Side-chain changes in a minibinder against a DUF2383 domain-containing protein

A tryptophan, with its broad indole ring, stood out on the largely helical, methionine-rich site of our target, a DUF2383 domain-containing protein. Facing it was a 66-residue minibinder.

The target sequence: MDTDMSTKNDTIRLAGHCDAGCKMAIDSMDQISRYVTDDNLRNVISSSKNRHKDLEQEASGLLNKYGRNEQDPQKMASAFSWLSTEMKMMFKDDNNQIAKIMMNGCNMGIQSISEDINKYSNASSESVSLAKKLVKAEENFMRDLERFL

The starting binder: GISQESLDGFRRDAERLVREGRRDGWSQAEYQRQVRAAAERNFADPDDPVVTSESVYLYVIFSLAR

Predicted starting complex, target first:
């Protein structure tokens, strides 16, 4: 019975998912912010991005504590770049569409993180607390986005 | 870790999935099933944190394509 190894493995997986998820969310918000024209929407996105940066640092710190490296941001950041100019133009001057896109990202993020919490049931209480903070951050972001729908 | 070759393969599948989903009017559930299948085709560990984050990003992209 090696509960320390099971806990270590599950903690690394859960923190890794949180780290990768935050990095992707931050990159997405950076890229979409260029198309935002409403100052209140820009502030909501910026506030969410800052919260994700704090959580990303917490996630990467947990990974380092267990002798693991954080996710490679360069590999993650290139995913959004393949969108065509035509698809990017759908966002231009359309704060409602931007809010819908970010809302959809929050929903999928909550689903993914919640599945991870259940799947990695031996993860440390510290890593579970981190994952739950990330779920809350997505819920708060969704709430702040509602008035732009 | 995840190789660039596997990421490139997954991204090519993603481009195809966007076109097929738009053409065929896929539900969100069908998008999710197709993204999971693409992850399984391109990665030894489809539950790797990088893969699942790419998958969430693709779900957002599919929302745009509809």
């Amino acid at each position: 019975m090696d509960t320390d190894m099971s806990t270590k493995n599950d903690t690394i997986r859960l923190a890794g998912h949180c780290d990768a998820g935050c990095k992707m969310a931050i990159d997405s918000m950076d890229q979409i912010s260029r198309y935002v024209t409403d100052d209140n929407l820009r502030n909501v996105i910026s506030s969410s991005k800052n919260r994700h940066k704090d959580l990303e640092q917490e996630a990467s710190g947990l990974l380092n504590k267990y002798g693991r490296n954080e996710q490679d941001p360069q590999k993650m950041a290139s995913a959004f770049s393949w969108l065509s100019t035509e698809m990017k133009m759908m966002f231009k001057d359309d704060n409602n569409q931007i809010a819908k896109i970010m809302m959809n990202g929050c929903n999928m993020g909550i689903q993914s993180i919640s599945e991870d919490i259940n799947k990695y049931s031996n993860a440390s209480s510290e890593s579970v607390s981190l994952a739950k903070k990330l779920v809350k951050a997505e819920e708060n972001f969704m709430r702040d986005l509602e008035r732009f729908l | 870790g995840i190789s660039q070759e596997s990421l490139d393969g997954f991204r090519r599948d993603a481009e195809r999935l966007v076109r097929e989903g738009r053409r065929d009017g896929w539900s969100q559930a069908e998008y999710q099933r197709q993204v999971r299948a693409a992850a399984e085709r391109n990665f030894a560990d489809p539950d790797d944190p990088v893969v699942t984050s790419e998958s969430v990003y693709l779900y957002v992209i599919f929302s745009l394509a509809r």

All the complexes were modeled, so structures and binding outcomes alike were predictions, not measurements.

At the start, the binder's first helix lay against that tryptophan, target W82, while its third helix ran from target H17 toward I101. In a binder loop, D45 and D47 formed salt bridges with target R13 and K119, respectively. Each design was made from the best so far, which I'll call the reference, and its changes were kept only if it ranked higher.

1. As a result of D48W+P49Q+S53V, predicted affinity decreased. Binder loop residue D48 had grazed target R13 and H17. Early in helix 3, P49 had rested on target G16 and H17, and S53 on target A20, with a hydrogen bond to the G21 backbone. No reliable pose emerged, so crowding by the larger side chains was only a possible explanation.

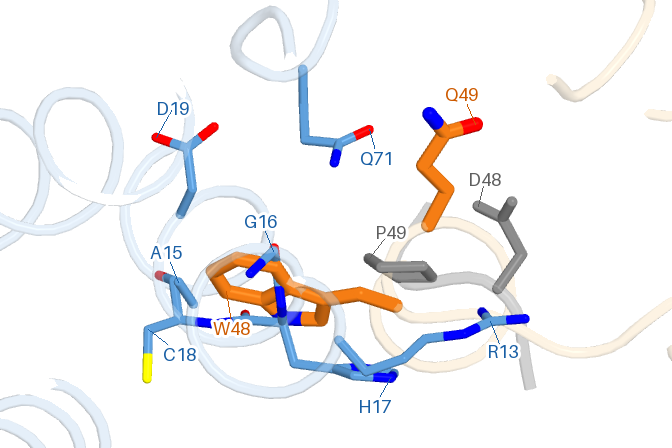
D48W+P49Q laid onto the earlier pose near target R13, G16 and H17, with old side chains gray, new ones orange and target residues blue. Each close-up shows one of several predicted models, with close polar atoms joined by dashes; the text counts only contacts that most of the models share.

2. When the binder took on V18M+R22L, predicted binding improved, and this became the reference. Neither new helix 1 side chain held a steady target contact, though R22 had brushed target M87. Elsewhere, binder V60 gained target G105 and binder A14 lost target W82. These contacts did not readily explain the gain.

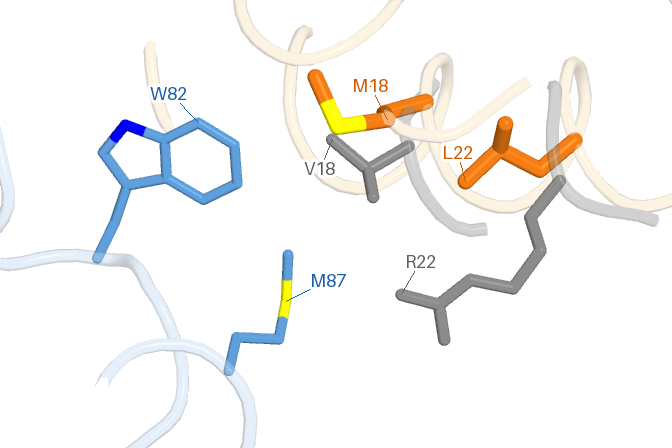
V18M+R22L near target W82 and M87.

3. For Q32M+S53M+Y59R, the prediction was far weaker binding than the reference. Binder Y59 had leaned on target M108, which Q32 in helix 2 only skimmed. The complex could not be modeled confidently. Arginine may have suited that nonpolar neighbor poorly, or methionine may have overfilled the serine's place by target A20.

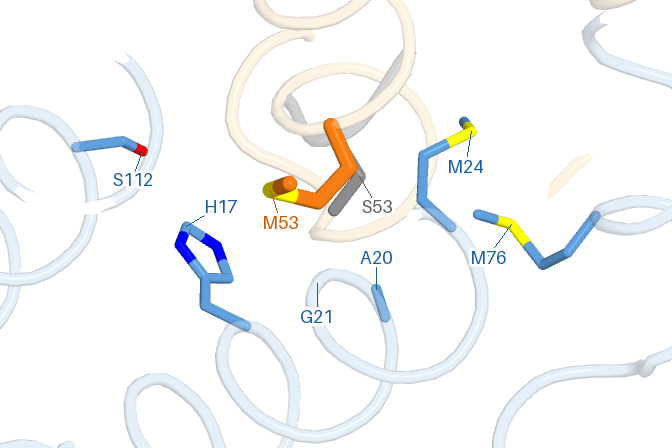
S53M near target A20, G21 and M24.

4. With Y57P, computed affinity fell. Midway along helix 3, the tyrosine had touched target M24, A79, F80 and W82 and hydrogen-bonded to the A79 backbone. The new pose was uncertain, but proline lacks both an aromatic ring and a backbone NH, so packing and helix stability may both have suffered.

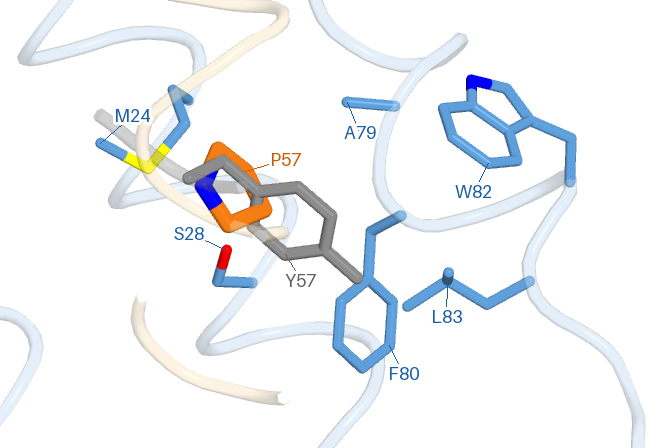
Y57P among target M24, A79, F80 and W82.

5. Giving the binder D48Y+V50I brought a predicted loss of binding. Binder D48 had sat at the fringe of target R13 and H17, and binder V50 against target M76. Losing a negative charge near arginine could have mattered, but there was no dependable pose to check, and neither change was tested alone.

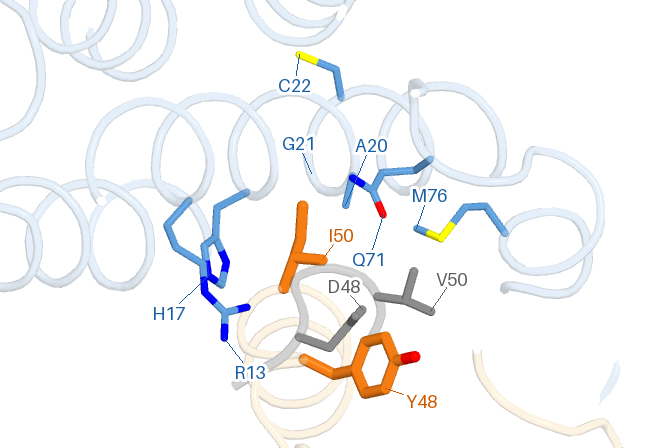
D48Y+V50I laid onto the earlier pose near target R13, H17 and M76.

6. R11I+I61K was predicted to bind more weakly than the reference. In helix 1, position 11 traded hydrogen bonds to target S78 and the K75 backbone for packing against A79. Binder I61 had nestled against target L83, whereas lysine scarcely reached W82, suggesting that charge fitted this hydrophobic patch badly. Binder R36 also came near the similarly charged target K119.

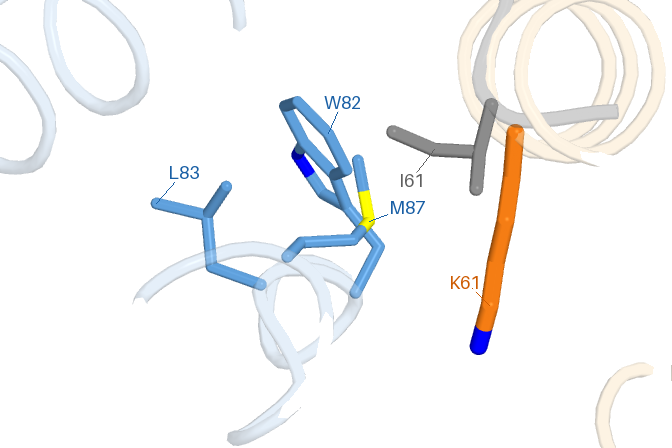
I61K beside target W82, L83 and M87.

7. As a result of L7Q+P49N, predicted affinity dropped sharply. Binder L7 had lain along target K75, and binder P49 against target G16 and H17. The polar replacements could not be placed reliably. They may have cost nonpolar contact, along with the rigidity proline lends the start of a helix.

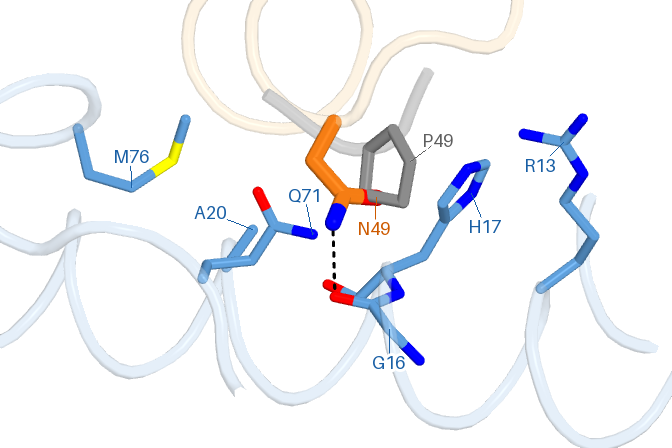
P49N near target G16 and H17.

8. When the binder took on S53Y+Y57F+L64S, modeled binding weakened. Binder Y53 reached target G21 and M24 and hydrogen-bonded to the A25 backbone, while binder F57 kept only its packing with target A79 and F80. Binder S64 stayed on target I101 and added hydrogen bonds to Q97 and N104. Perhaps the bulky tyrosine displaced its neighbor's ring, though the three effects could not be separated.

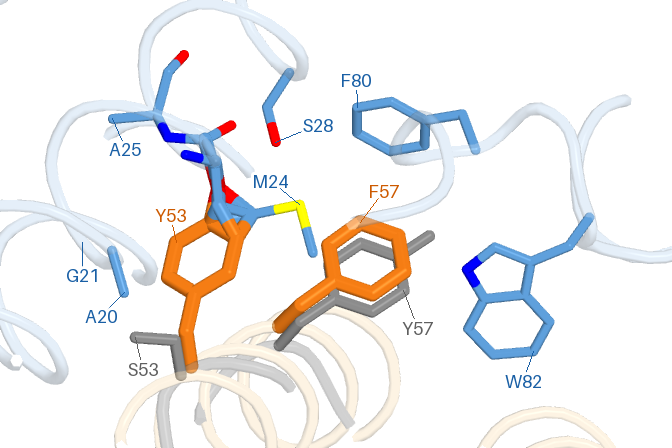
S53Y+Y57F near target G21, M24, A25 and F80.

9. For S53A, the prediction was stronger binding, making it the new reference. Alanine gave up the hydrogen bond to target G21 but sat against both A20 and M24, and binder E54 also reached target M24. A small, helix-favoring side chain apparently fitted best here, consistent with the setbacks in designs carrying valine, methionine or tyrosine.

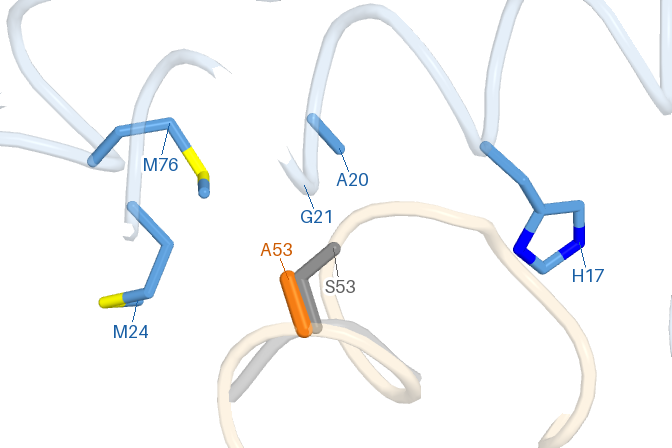
S53A beside target A20, G21 and M24.

10. With Y57P on this reference, computed affinity fell steeply. The tyrosine had still been lodged among target M24, A79, F80 and W82. Again no trustworthy pose emerged, and the nearby alanine evidently could not compensate.

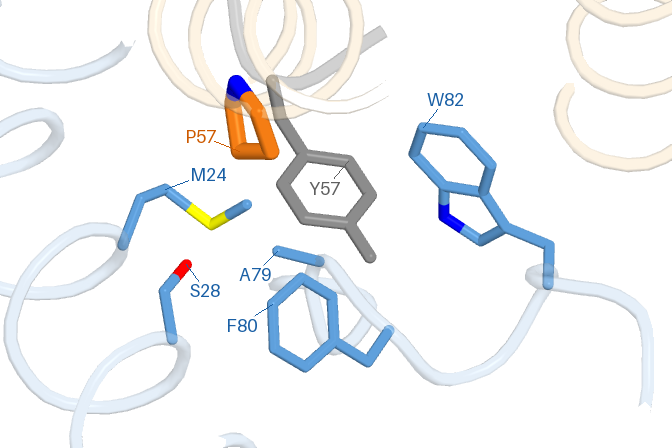
Y57P near target M24, S28, A79 and F80.

11. Giving the binder Y57P+L64A brought a large predicted loss of binding. Proline touched target M24 and A79 but lost F80, W82 and the hydrogen bond. Near the end of helix 3, alanine kept target I101 and made a backbone hydrogen bond to Q97, but lost M90 and F91. Binder V56 and V60 left target M108, suggesting a disturbed helix.

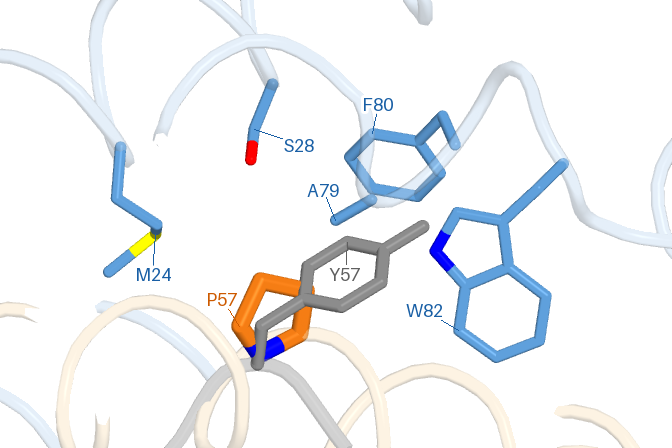
Y57P with target M24, A79, F80 and W82.

12. Y59F was predicted to bind about as well as the reference and was not kept. Either ring lay against target M108, so the hydroxyl seemed dispensable. Binder A53 lost touch with target M24 at no evident cost.

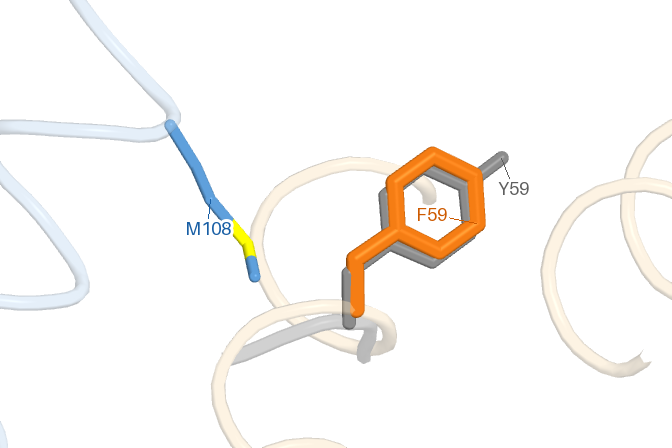
Y59F beside target M108.

13. After L58H, predicted affinity held, and the reference stood. Leucine had rested against target W82, while the more polar histidine found no lasting partner. That particular contact with the tryptophan apparently contributed little.

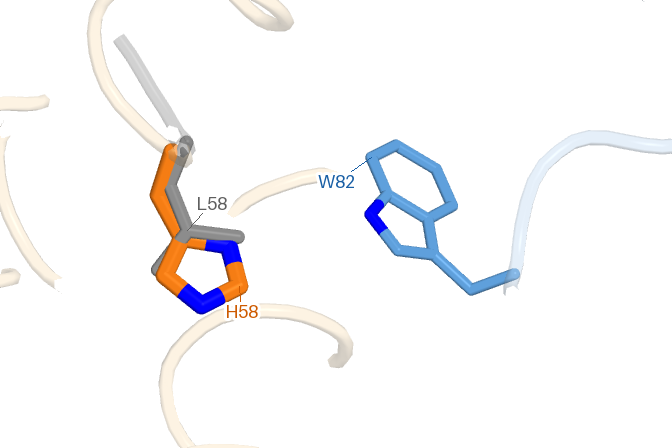
L58H near target W82.

14. When the binder took on M18A+L64A, modeled binding was essentially unchanged, so neither was carried forward. Binder M18, by now touching target W82, lost that contact as alanine. Position 64 kept target I101 but released M90 and F91. Either these long side chains mattered little, or new packing, including binder I61 against target F80, compensated.

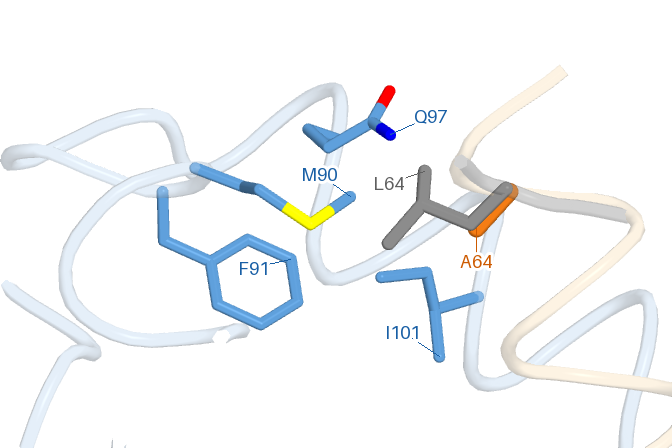
L64A near target M90, F91 and I101.

15. For Y31F+Y57F, predicted binding improved on the reference, and both changes were kept. Position 31, in helix 2, had no stable target contact before or after. Binder F57 lost the hydrogen bond to target A79 yet still met M24, A79, F80 and W82. The ring thus seemed to be what mattered at 57, although the contacts did not explain the gain or say which change caused it.

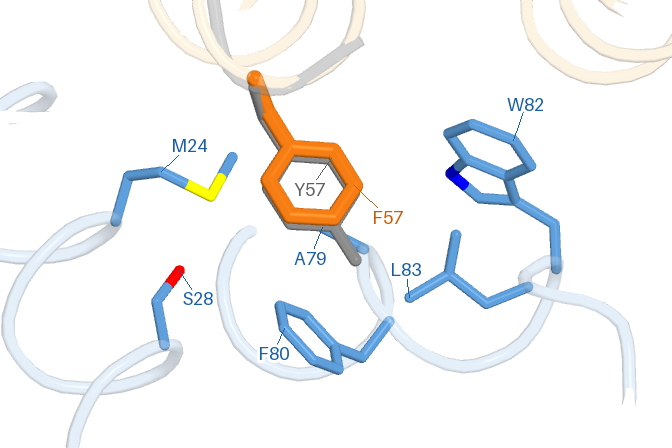
Y57F among target M24, A79, F80 and W82.

16. As a result of F57P, computed affinity decreased greatly. Proline retained target M24 and A79 but lost F80 and W82, and binder R11 lost its hydrogen bond to target K75. With no hydroxyl at stake, the likely costs were the missing ring and a strained helix.

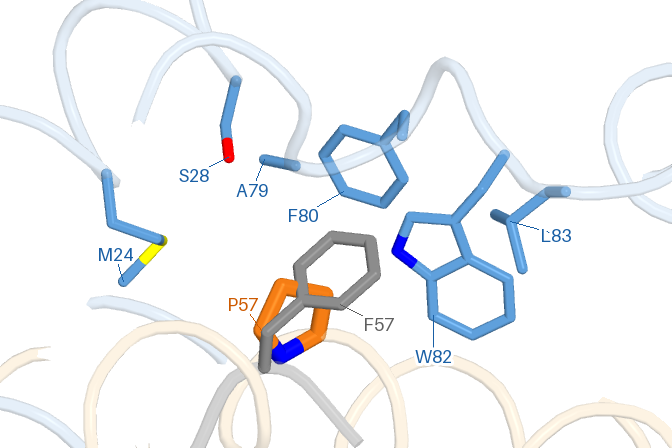
F57P near target M24, A79, F80 and W82.

17. Giving the binder V50W+S63E+L64A improved predicted binding and produced a new reference. Where valine had touched only target M76, tryptophan also spread over A20, K23 and M24. Binder E63 settled against target M108, which serine had merely grazed, and binder A64 kept target M90 and I101 but not F91. The indole's wider coverage was a plausible cause, though it was not tested alone.

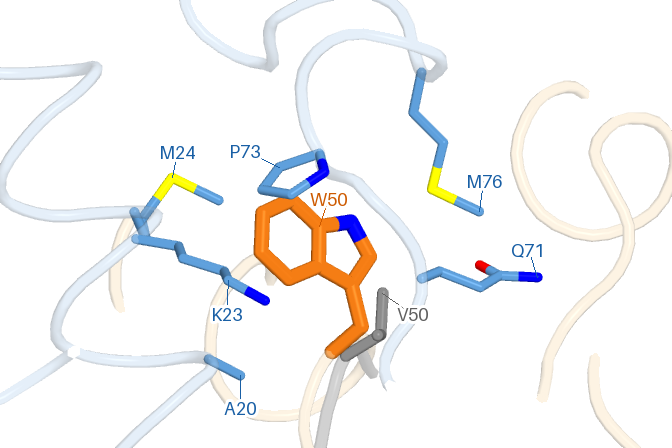
V50W beside target A20, K23, M24 and M76.

18. E54D+Y59I was predicted to bind less well than the reference. Binder position 54 still met target M24, and position 59 target M108, so the contacts offered no clear reason. Aspartate is a poorer helix former than glutamate, and isoleucine lacks a flat face to lay against methionine; either could have contributed.

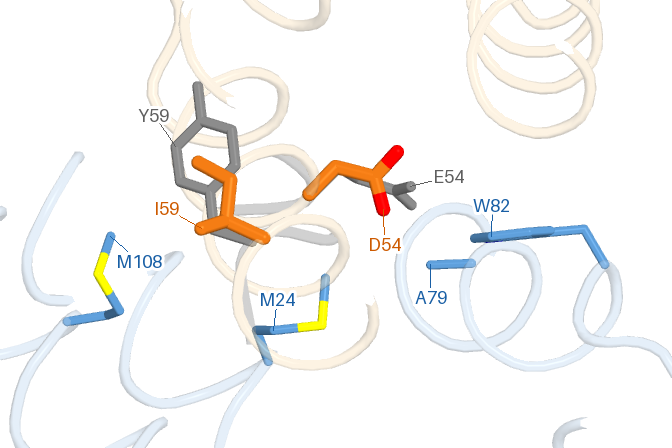
E54D+Y59I near target M24 and M108.

The best overall was design 17, which carried V18M+R22L+Y31F+V50W+S53A+Y57F+S63E+L64A. Its interface was modeled with confidence, and it was predicted to bind far better than the start.

Its sequence: GISQESLDGFRRDAERLMREGLRDGWSQAEFQRQVRAAAERNFADPDDPWVTAESVFLYVIFEAAR

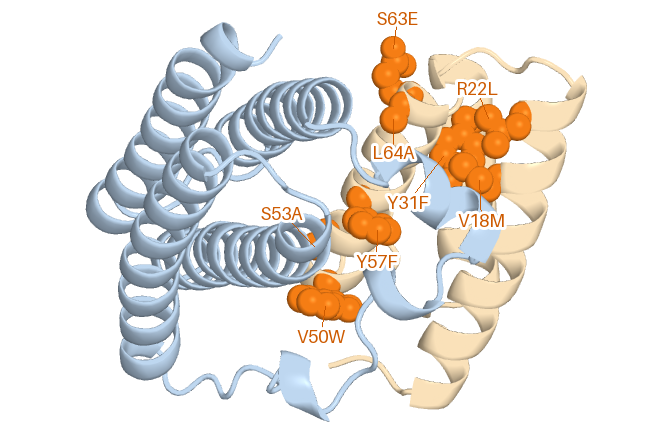
The whole final complex, with the target pale blue, the binder pale orange and side chains that differ from the start as orange spheres.

So what did this target want? The predictions favored an unbroken third helix with an aromatic ring at binder position 57, facing target M24, A79 and F80, and a small alanine at 53, against target A20 and M24. With less certainty, because the changes came in groups, they favored proline at binder position 49, tryptophan at 50, an aromatic at 59 beside target M108, and a hydrophobic residue at 61 beside target L83. The best design also retained binder R11 and E54 and the salt bridges from D45 and D47, while position 64 needed no more than alanine.

Above all, the predictions argued against proline at binder position 57. More tentatively, they disfavored bulk at 53, aromatics at 48, polar amides at 7 and 49, and positive charge at 59 or 61.